The target was an ANTAR domain-containing protein from Streptomyces: MTGQYADPDPLTTLQEEVGQLRRAVASHAIIDQAIGVVITVGSLHPEHGWAVLRHISQHTNIKLRDVAHLLVRWPATGRLPERIREALPAAVDHARSTAPAGRADREDGRTG

The starting binder was a nanobody: EVQLVESGGGLVQAGGSLRLSCVASGIKLGNHPMAWYRQPPGNERDWVATILNDRTNYADSVKGRFTVSRDNAKNTLYLQMNSLEPEDTATYYCWDLRNAIWGQGTLVTVSS

The predicted pose of the binder on its target:
């Protein structure tokens, strides 16, 4: 009896999409904050800050969001896990040697 | 050109003390975030200590025995190492986060 009407209803679908969007927004915000910390502490160009976070995450196997949370607290506490501290010099070195991504969204203006 | 040069390493008996120096040229250290790392023979490089925003932090294995400090008038970072143990045997490197540069290293050998 009655298993055949198991189509997802629109409310459940929307609630899942809102949840996904909220998680994406929260993840983007903490990552942007961590990029700000790293570029300030290391005097890096802003486009290099993301490369530092990614390199740390890849080489420590710590999720990018968790790396970001740790980096945001770092200037106030002075504390980072030893695995991140050991990866940090290589991550900074890699980021500095990477050519900046172009600014593909910018176009020349038409006005003189 | 920017250089970091470590000195003060050597052979010391267990329980002894050494002070390592890292003299910078071509840059003013100021409040640069800086760190000491060490590489034991045949092993990967380990984090030892960091100075960031006048805060100092230490690896658990050296906490209470090692002290990092800097003297901006001499453009020098120091690592005071007390109560040395054979496990402290390593080449010690200083690292400047802002310029992403290493010194050449100074060897510390602790004999029993």
């Amino acid at each position: 009896m009655t298993g055949q009407y198991a189509d997802p209803d629109p409310l459940t679908t929307l609630q899942e999409e809102v949840g996904q969007l909220r998680r994406a927004v929260a993840s983007h915000a903490i990552i942007d904050q961590a990029i700000g910390v790293v570029i300030t502490v290391g005097s890096l160009h802003p486009e290099h800050g993301w490369a530092v976070l990614r390199h740390i995450s890849q080489h420590t196997n710590i999720k990018l969001r968790d790396v970001a949370h740790l980096l945001v607290r770092w200037p106030a506490t002075g504390r980072l896990p030893e695995r991140i501290r050991e990866a940090l010099p290589a991550a900074v070195d890699h980021a500095r040697s990477t050519a900046p991504a172009g600014r593909a969204d910018r176009e020349d203006g038409r006005t003189g | 050109e920017v250089q970091l040069v470590e000195s003060g390493g050597g052979l010391v008996q267990a329980g002894g003390s050494l002070r390592l120096s890292c003299v910078a040229s071509g840059i003013k250290l100021g409040n640069h975030p800086m760190a000491w790392y060490r590489q034991p023979p045949g092993n990967e490089r380990d984090w030892v200590a960091t100075i960031l925003n006048d805060r100092t932090n230490y690896a658990d294995s050296v906490k209470g025995r090692f002290t990092v400090s800097r003297d901006n008038a001499k453009n020098t970072l120091y690592l005071q190492m007390n109560s040395l143990e054979p496990e402290d045997t390593a080449t010690y490197y200083c690292w400047d986060l802002r310029n992403a540069i290493w010194g050449q290293g100074t060897l510390v050998t602790v004999s029993s």

The site was mostly helical, with a hydrophobic patch formed by target Val41, Gly42, Trp74, Leu88, Pro89 and Val92, alongside the charged Glu82, Arg85, Glu86 and Arg96. Numbering runs sequentially along each chain and follows no antibody scheme.

Every binding outcome here, like every structure, came from computation rather than measurement. Each variant was built on the best design so far, called the template, and all edits were to the binder.

## Trp95→Val

In CDR3, Trp95 rested against target Leu88, Pro89 and Val92. Trp95→Val was predicted to render the binder far less potent than the template. No reliable binding pose emerged, probably because valine was too short to cover this hydrophobic stretch of helix.

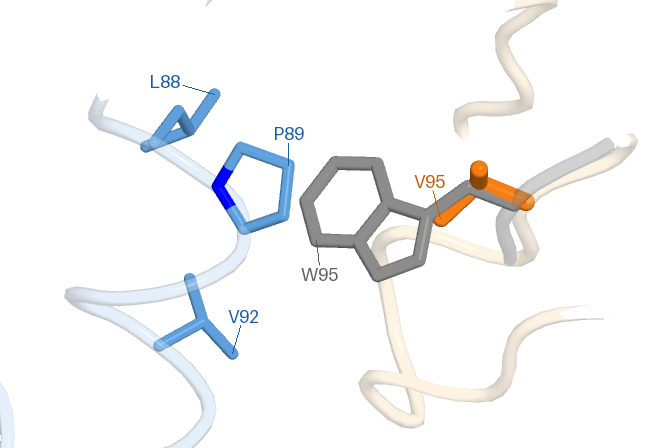
Trp95→Val laid onto the template's pose, with the old side chain gray, the new one orange and target Leu88, Pro89 and Val92 blue. Dashes in these pictures mark polar contacts in a single prediction; some don't hold up in repeat predictions, and the text doesn't count them.

## Leu52→Trp/Leu97→Ala

Leu52 in CDR2 and Leu97 in CDR3 both touched target Val41 and Trp74, and Leu97 also reached target Gly42 and Val92. All told, the variant was expected to bind much more weakly. It could not be placed with confidence. Crowding at 52 or a cavity at 97 could have been responsible.

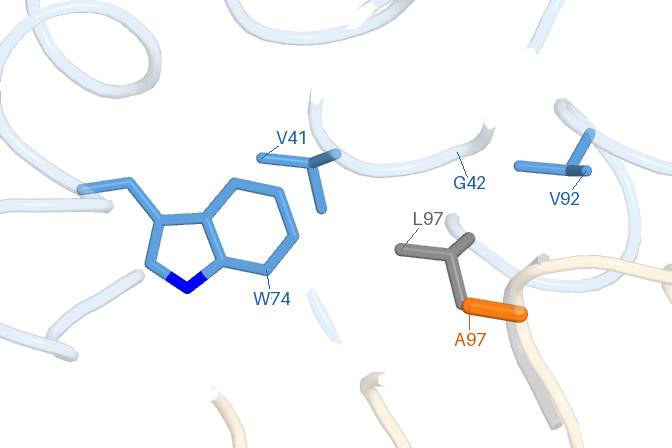
Leu97→Ala on the template's pose, with target Val41, Gly42, Trp74 and Val92.

## Trp95→His

This edit put a smaller ring in place of the indole covering target Leu88, Pro89 and Val92. Carrying it, the binder was greatly impaired in predicted binding. Its pose was uncertain, suggesting that a small, polar ring could not replace tryptophan's broad nonpolar face.

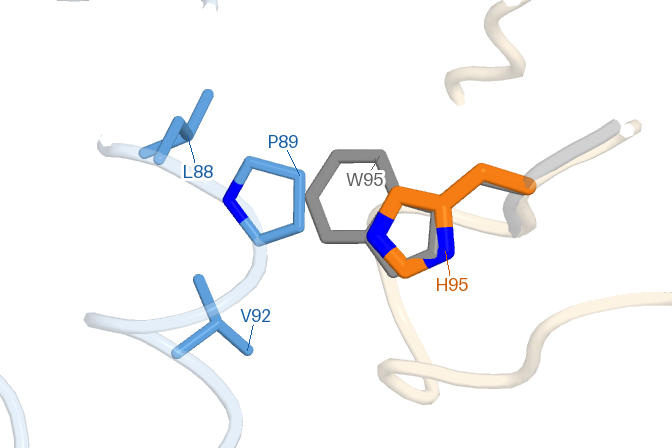
Trp95→His on the template's pose, with target Leu88, Pro89 and Val92.

## Ala59→Tyr

Ala59 in CDR2 only grazed target Glu82. Ala59→Tyr made the binder far less potent in the prediction. No dependable complex formed, perhaps because a rigid aromatic ring did not fit at this edge of the interface.

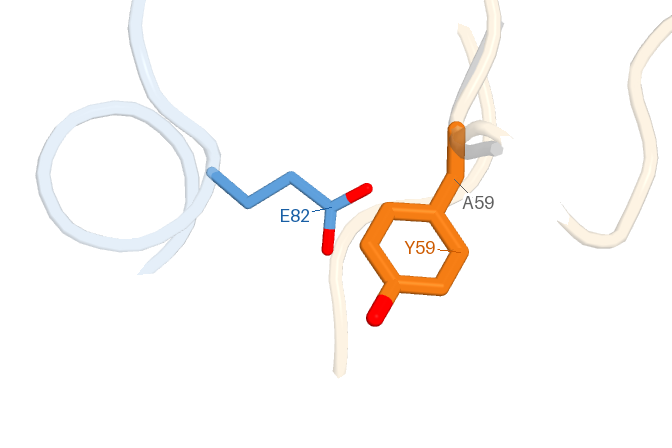
Ala59→Tyr on the template's pose, beside target Glu82.

## Arg98→Lys

Arg98 in CDR3 hydrogen-bonded to target Ser43 and made a backbone hydrogen bond with target Arg96. The Arg98→Lys variant was computed to bind more strongly and became the template. Lysine kept the positive charge and the Ser43 bond, though the Arg96 bond was absent from this model. The contacts did not explain the gain.

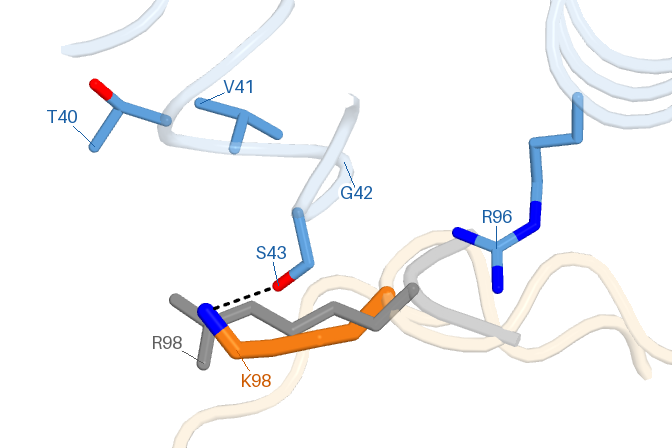
Arg98→Lys with target Thr40, Val41, Gly42, Ser43 and Arg96.

## Asn53→Gly

Asn53 in CDR2 hydrogen-bonded to the backbone of target Pro75. With glycine there, predicted binding was severely impaired relative to the template. No clear pose remained. Removing the side chain may have cost that bond and also loosened the loop.

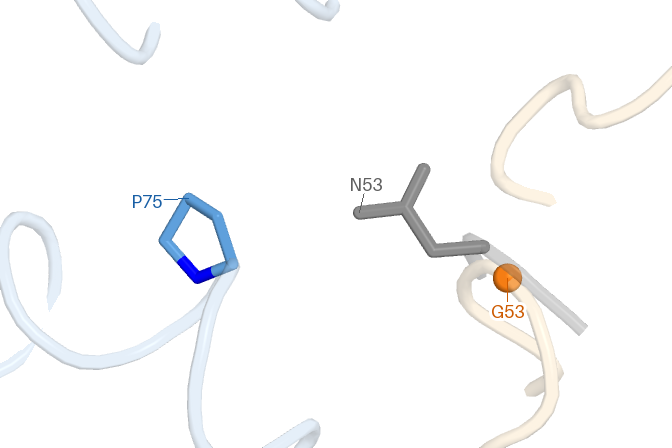
Asn53→Gly beside target Pro75.

## Lys28→Ile

Lys28 in CDR1 had no lasting contact with the target. Lys28→Ile was predicted to make the binder more potent and was carried forward. Isoleucine made no steady contact either, and binder Leu97 lost its packing against target Val92, so the contacts left the improvement unexplained.

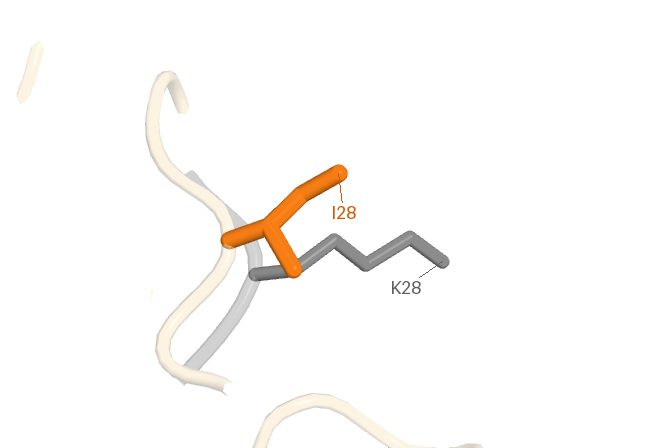
Lys28→Ile, with no target residue near enough to draw.

## Lys98→Leu/Asn99→Leu

In this template, Lys98 touched target Ser43 and made hydrogen bonds involving backbone atoms with target Thr40 and Arg96. Its CDR3 neighbour Asn99 just brushed Arg96. Overall, the variant bound far more weakly in the model and had no trustworthy pose. Two leucines may have suited this polar margin poorly, though neither edit was tested alone.

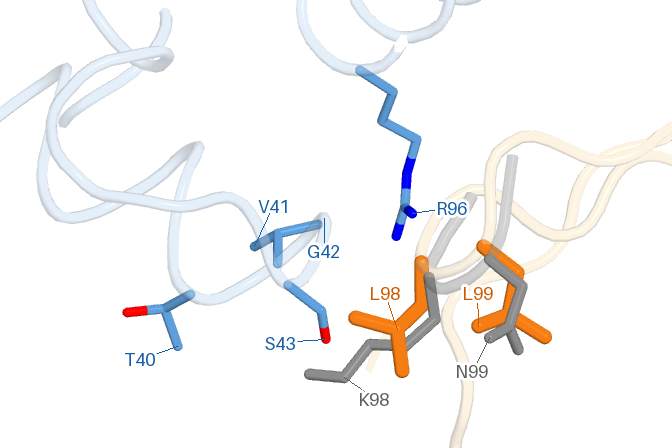
Lys98→Leu/Asn99→Leu on the template's pose, with target Thr40, Ser43 and Arg96.

## Ala100→Tyr

Ala100 in CDR3 sat against target Arg96. Carrying tyrosine, the binder was sharply impaired in computed binding. Its placement was unresolved, and a plausible reason is that space sufficient for a methyl group could not hold a phenol ring.

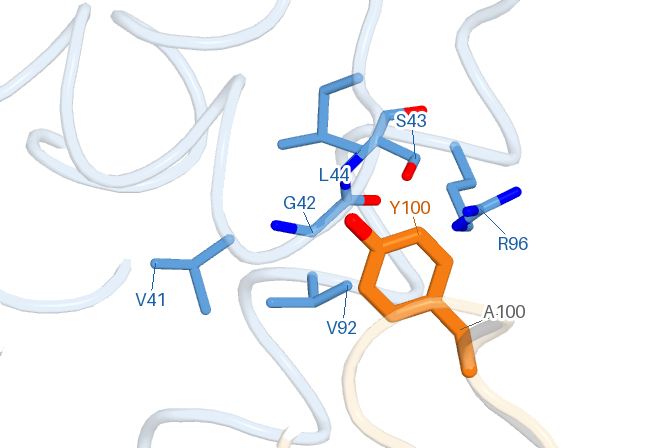
Ala100→Tyr on the template's pose, with target Ser43, Leu44, Val92 and Arg96.

## Leu97→Phe

Leu97 now lay against target Val41, Gly42 and Leu88. Leu97→Phe was expected to leave the binder much less potent. Phenylalanine kept Val41 and Leu88 but lost Gly42, and binder Trp95 lost its own contact with Leu88. The stiff ring may have disturbed the packing that the two binder residues shared.

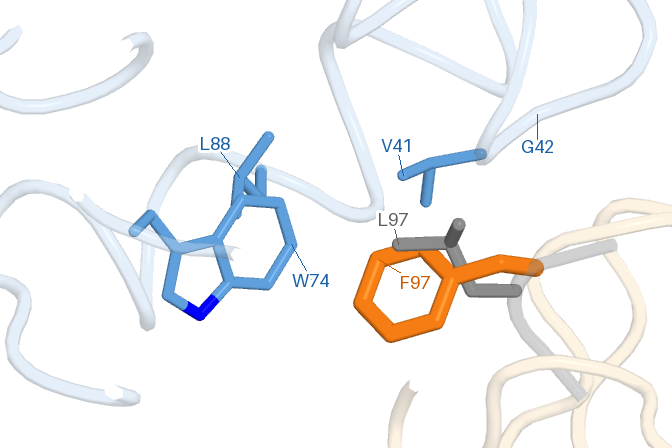
Leu97→Phe among target Val41, Gly42, Trp74 and Leu88.

## Pro33→Asn/Arg55→Asn

Pro33 in CDR1 touched target Val41, while Arg55 in CDR2 hydrogen-bonded to the backbone of target Ala76. Together, the edits gave far weaker predicted binding, with no settled pose. Either a polar amide beside Val41 or the shorter reach at 55 could have caused this.

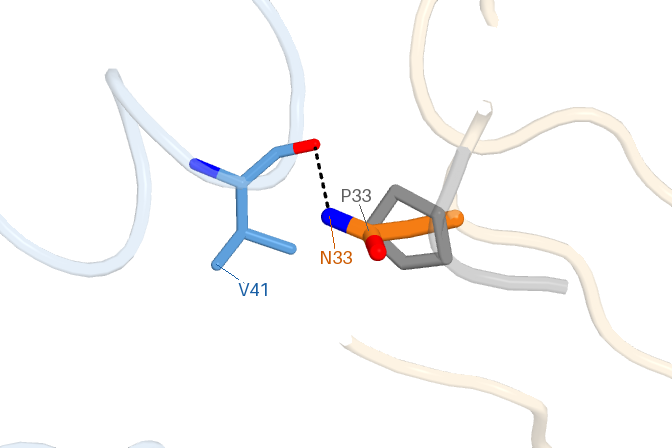
Pro33→Asn beside target Val41.

## Pro33→Ile

Here only the proline against target Val41 was replaced. With isoleucine, the binder was heavily impaired in modelled binding and could not be reliably positioned. Hydrophobicity alone seemed insufficient, so proline's compact ring or its restraint on the backbone may have mattered.

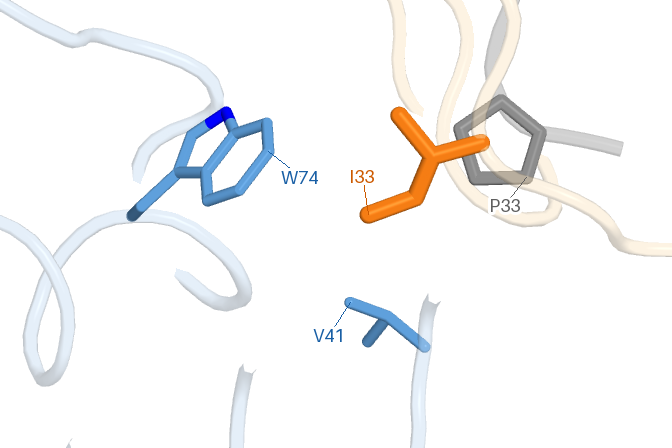
Pro33→Ile with target Val41 and Trp74.

## Trp95→Phe/Lys98→Met

Trp95 covered target Leu88, Pro89 and Val92, and Lys98 met target Thr40, Ser43 and Arg96. The pair of edits was predicted to render the binder far less potent. No convincing pose was found. The smaller ring and the loss of lysine's amine were both possible causes.

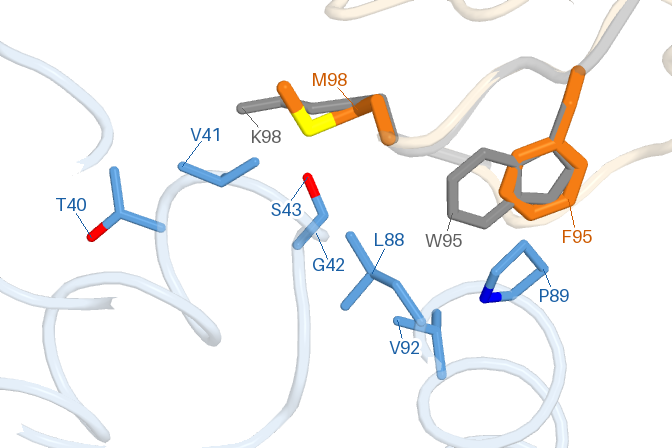
Trp95→Phe/Lys98→Met on the template's pose, with target Thr40, Ser43, Leu88, Pro89 and Val92.

## Trp95→Leu

An aliphatic side chain replaced the indole lying on target Leu88, Pro89 and Val92. All told, the variant was computed to bind much more weakly, without a dependable pose. Taken with valine and histidine, this suggested that the helix needed the full breadth of tryptophan.

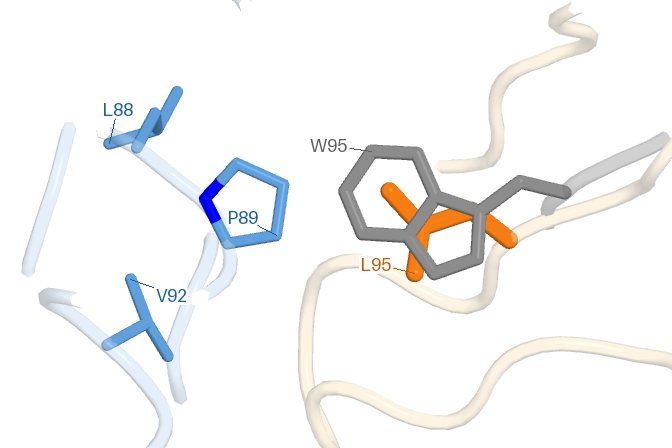
Trp95→Leu with target Leu88, Pro89 and Val92.

## Arg55→Gln

Arg55 hydrogen-bonded to the backbone of target Ala76. Carrying glutamine instead, the binder was greatly impaired in predicted binding, and its position was uncertain. Glutamine can also donate hydrogen bonds, so arginine's length or charge probably counted.

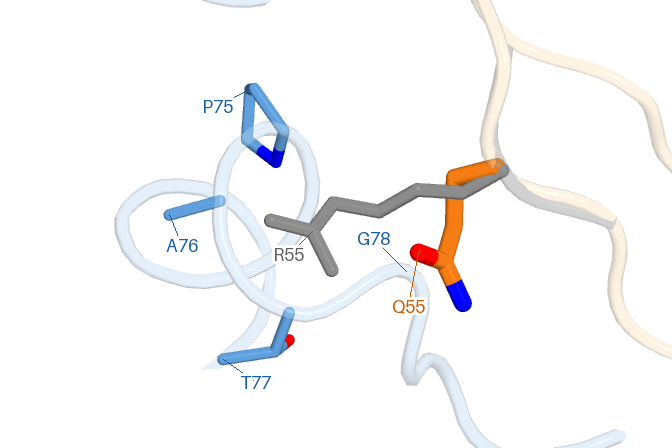
Arg55→Gln on the template's pose, with target Pro75, Ala76, Thr77 and Gly78.

## Asn57→Glu/Leu97→Met

Asn57 in CDR2 touched target Gly78 and hydrogen-bonded to its backbone, while Leu97 contacted target Val41, Gly42 and Leu88. These edits were predicted to make the binder more potent, and both entered the template.

Glu57 stayed against target Gly78, hydrogen-bonded to Trp74 and formed a salt bridge with Arg85. Met97 kept target Gly42 and Leu88 and traded Val41 for Val92. Elsewhere, binder Tyr37 gained packing against target Arg85, binder Arg55 moved its bond to the backbone of target Pro75, and binder Lys98 lost its bond to target Thr40. Charge pairing and methionine's flexibility may each have helped, but their effects were not separated.

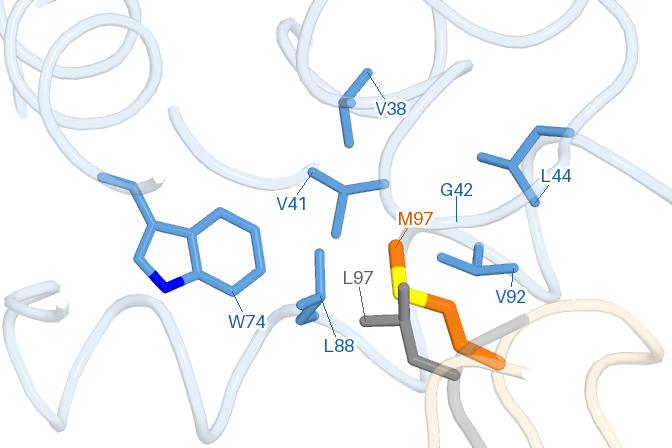
Leu97→Met with target Val41, Gly42, Trp74, Leu88 and Val92.

## Ala59→Lys

Ala59 still made only glancing contact with target Glu82. On balance, the Ala59→Lys variant was expected to bind about as well as the template, and it was not kept. Lysine formed a salt bridge with Glu82, and binder Arg55 gained a bond to the backbone of target Trp74. However, binder Trp47 and Asp60 lost backbone hydrogen bonds with target Glu86 and Glu82, respectively, so gains and losses may have cancelled.

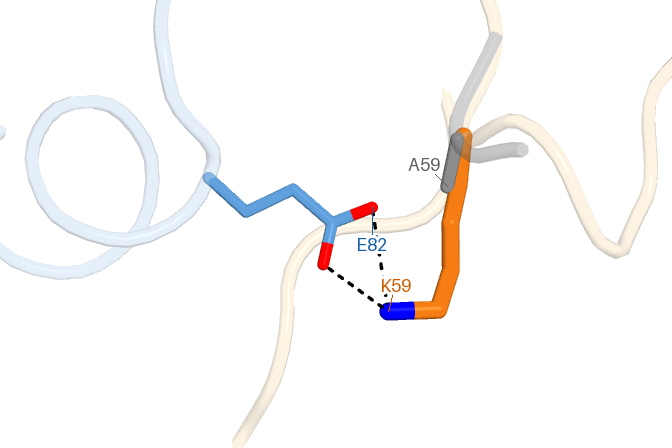
Ala59→Lys beside target Glu82.

## Arg55→Phe

Arg55 now leaned on target Pro75 and hydrogen-bonded to its backbone. With phenylalanine, the binder was severely impaired in computed binding. The ring lay along target Ala76, Thr77 and Gly78, and some contacts appeared elsewhere, but binder Glu57 lost its bond to target Trp74 and its packing against Gly78 and Arg85. The new contacts apparently could not make up for the disrupted polar ones.

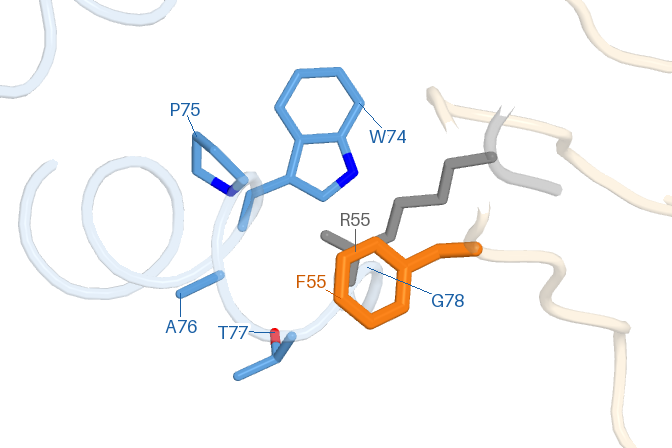
Arg55→Phe with target Trp74, Pro75, Ala76, Thr77 and Gly78.

## Thr50→Ile

Thr50 in CDR2 lightly touched target Arg85, to which it had hydrogen-bonded in the starting design. Thr50→Ile was predicted to render the binder far less potent. No reliable pose emerged, possibly because a larger, nonpolar side chain crowded the pairing of binder Glu57 with Arg85.

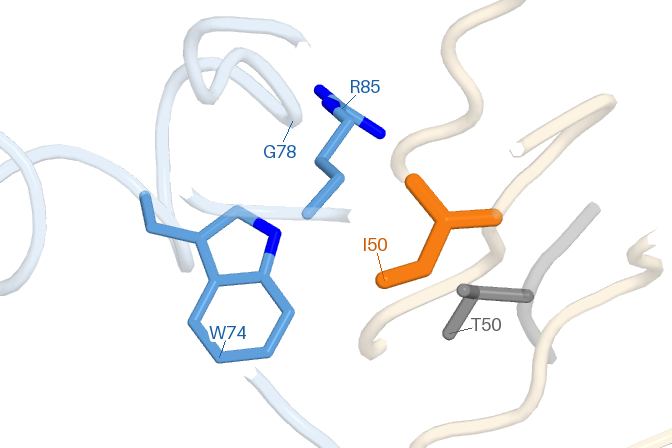
Thr50→Ile with target Trp74, Gly78 and Arg85.

## The final design and what the target favored

The best design carried Lys28→Ile/Asn57→Glu/Leu97→Met/Arg98→Lys. Its interface was modelled with confidence, and its predicted binding was far better than at the start.

Its sequence was: EVQLVESGGGLVQAGGSLRLSCVASGIILGNHPMAWYRQPPGNERDWVATILNDRTEYADSVKGRFTVSRDNAKNTLYLQMNSLEPEDTATYYCWDMKNAIWGQGTLVTVSS

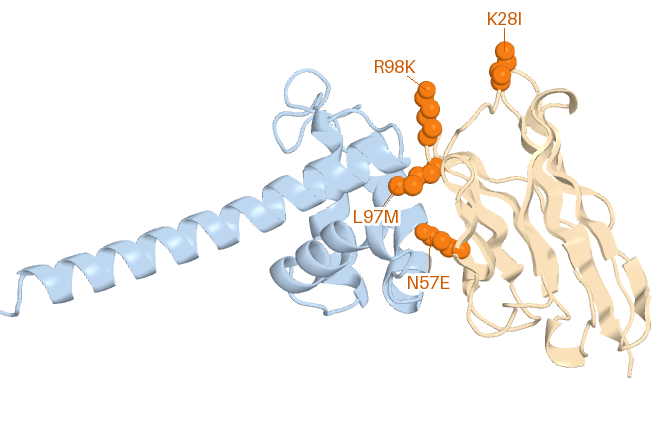
The final complex, with the target pale blue, the binder pale orange and side chains that differ from the start as orange spheres.

The predictions favored a closely fitted hydrophobic centre. Binder Trp95 spread over target Leu88, Pro89 and Val92, with methionine or leucine beside it at 97, while binder Pro33 and Leu52 met target Val41. The binder's framework residues Tyr37, Trp47 and Trp102 added packing but were never edited.

Around that centre, the predictions favored polar side chains on the binder: Asn53 and Arg55 toward the target backbone near Pro75, a small Thr50 near target Arg85, and lysine at 98 by target Ser43. Glutamate at 57, paired with Arg85, was favored in combination with Met97, and Ile28 was favored for no visible reason.

The predictions argued against shrinking Trp95, replacing Pro33 or Arg55, stripping the polar groups from 50 or 53, and introducing phenylalanine at 97 or tyrosine at 59 or 100.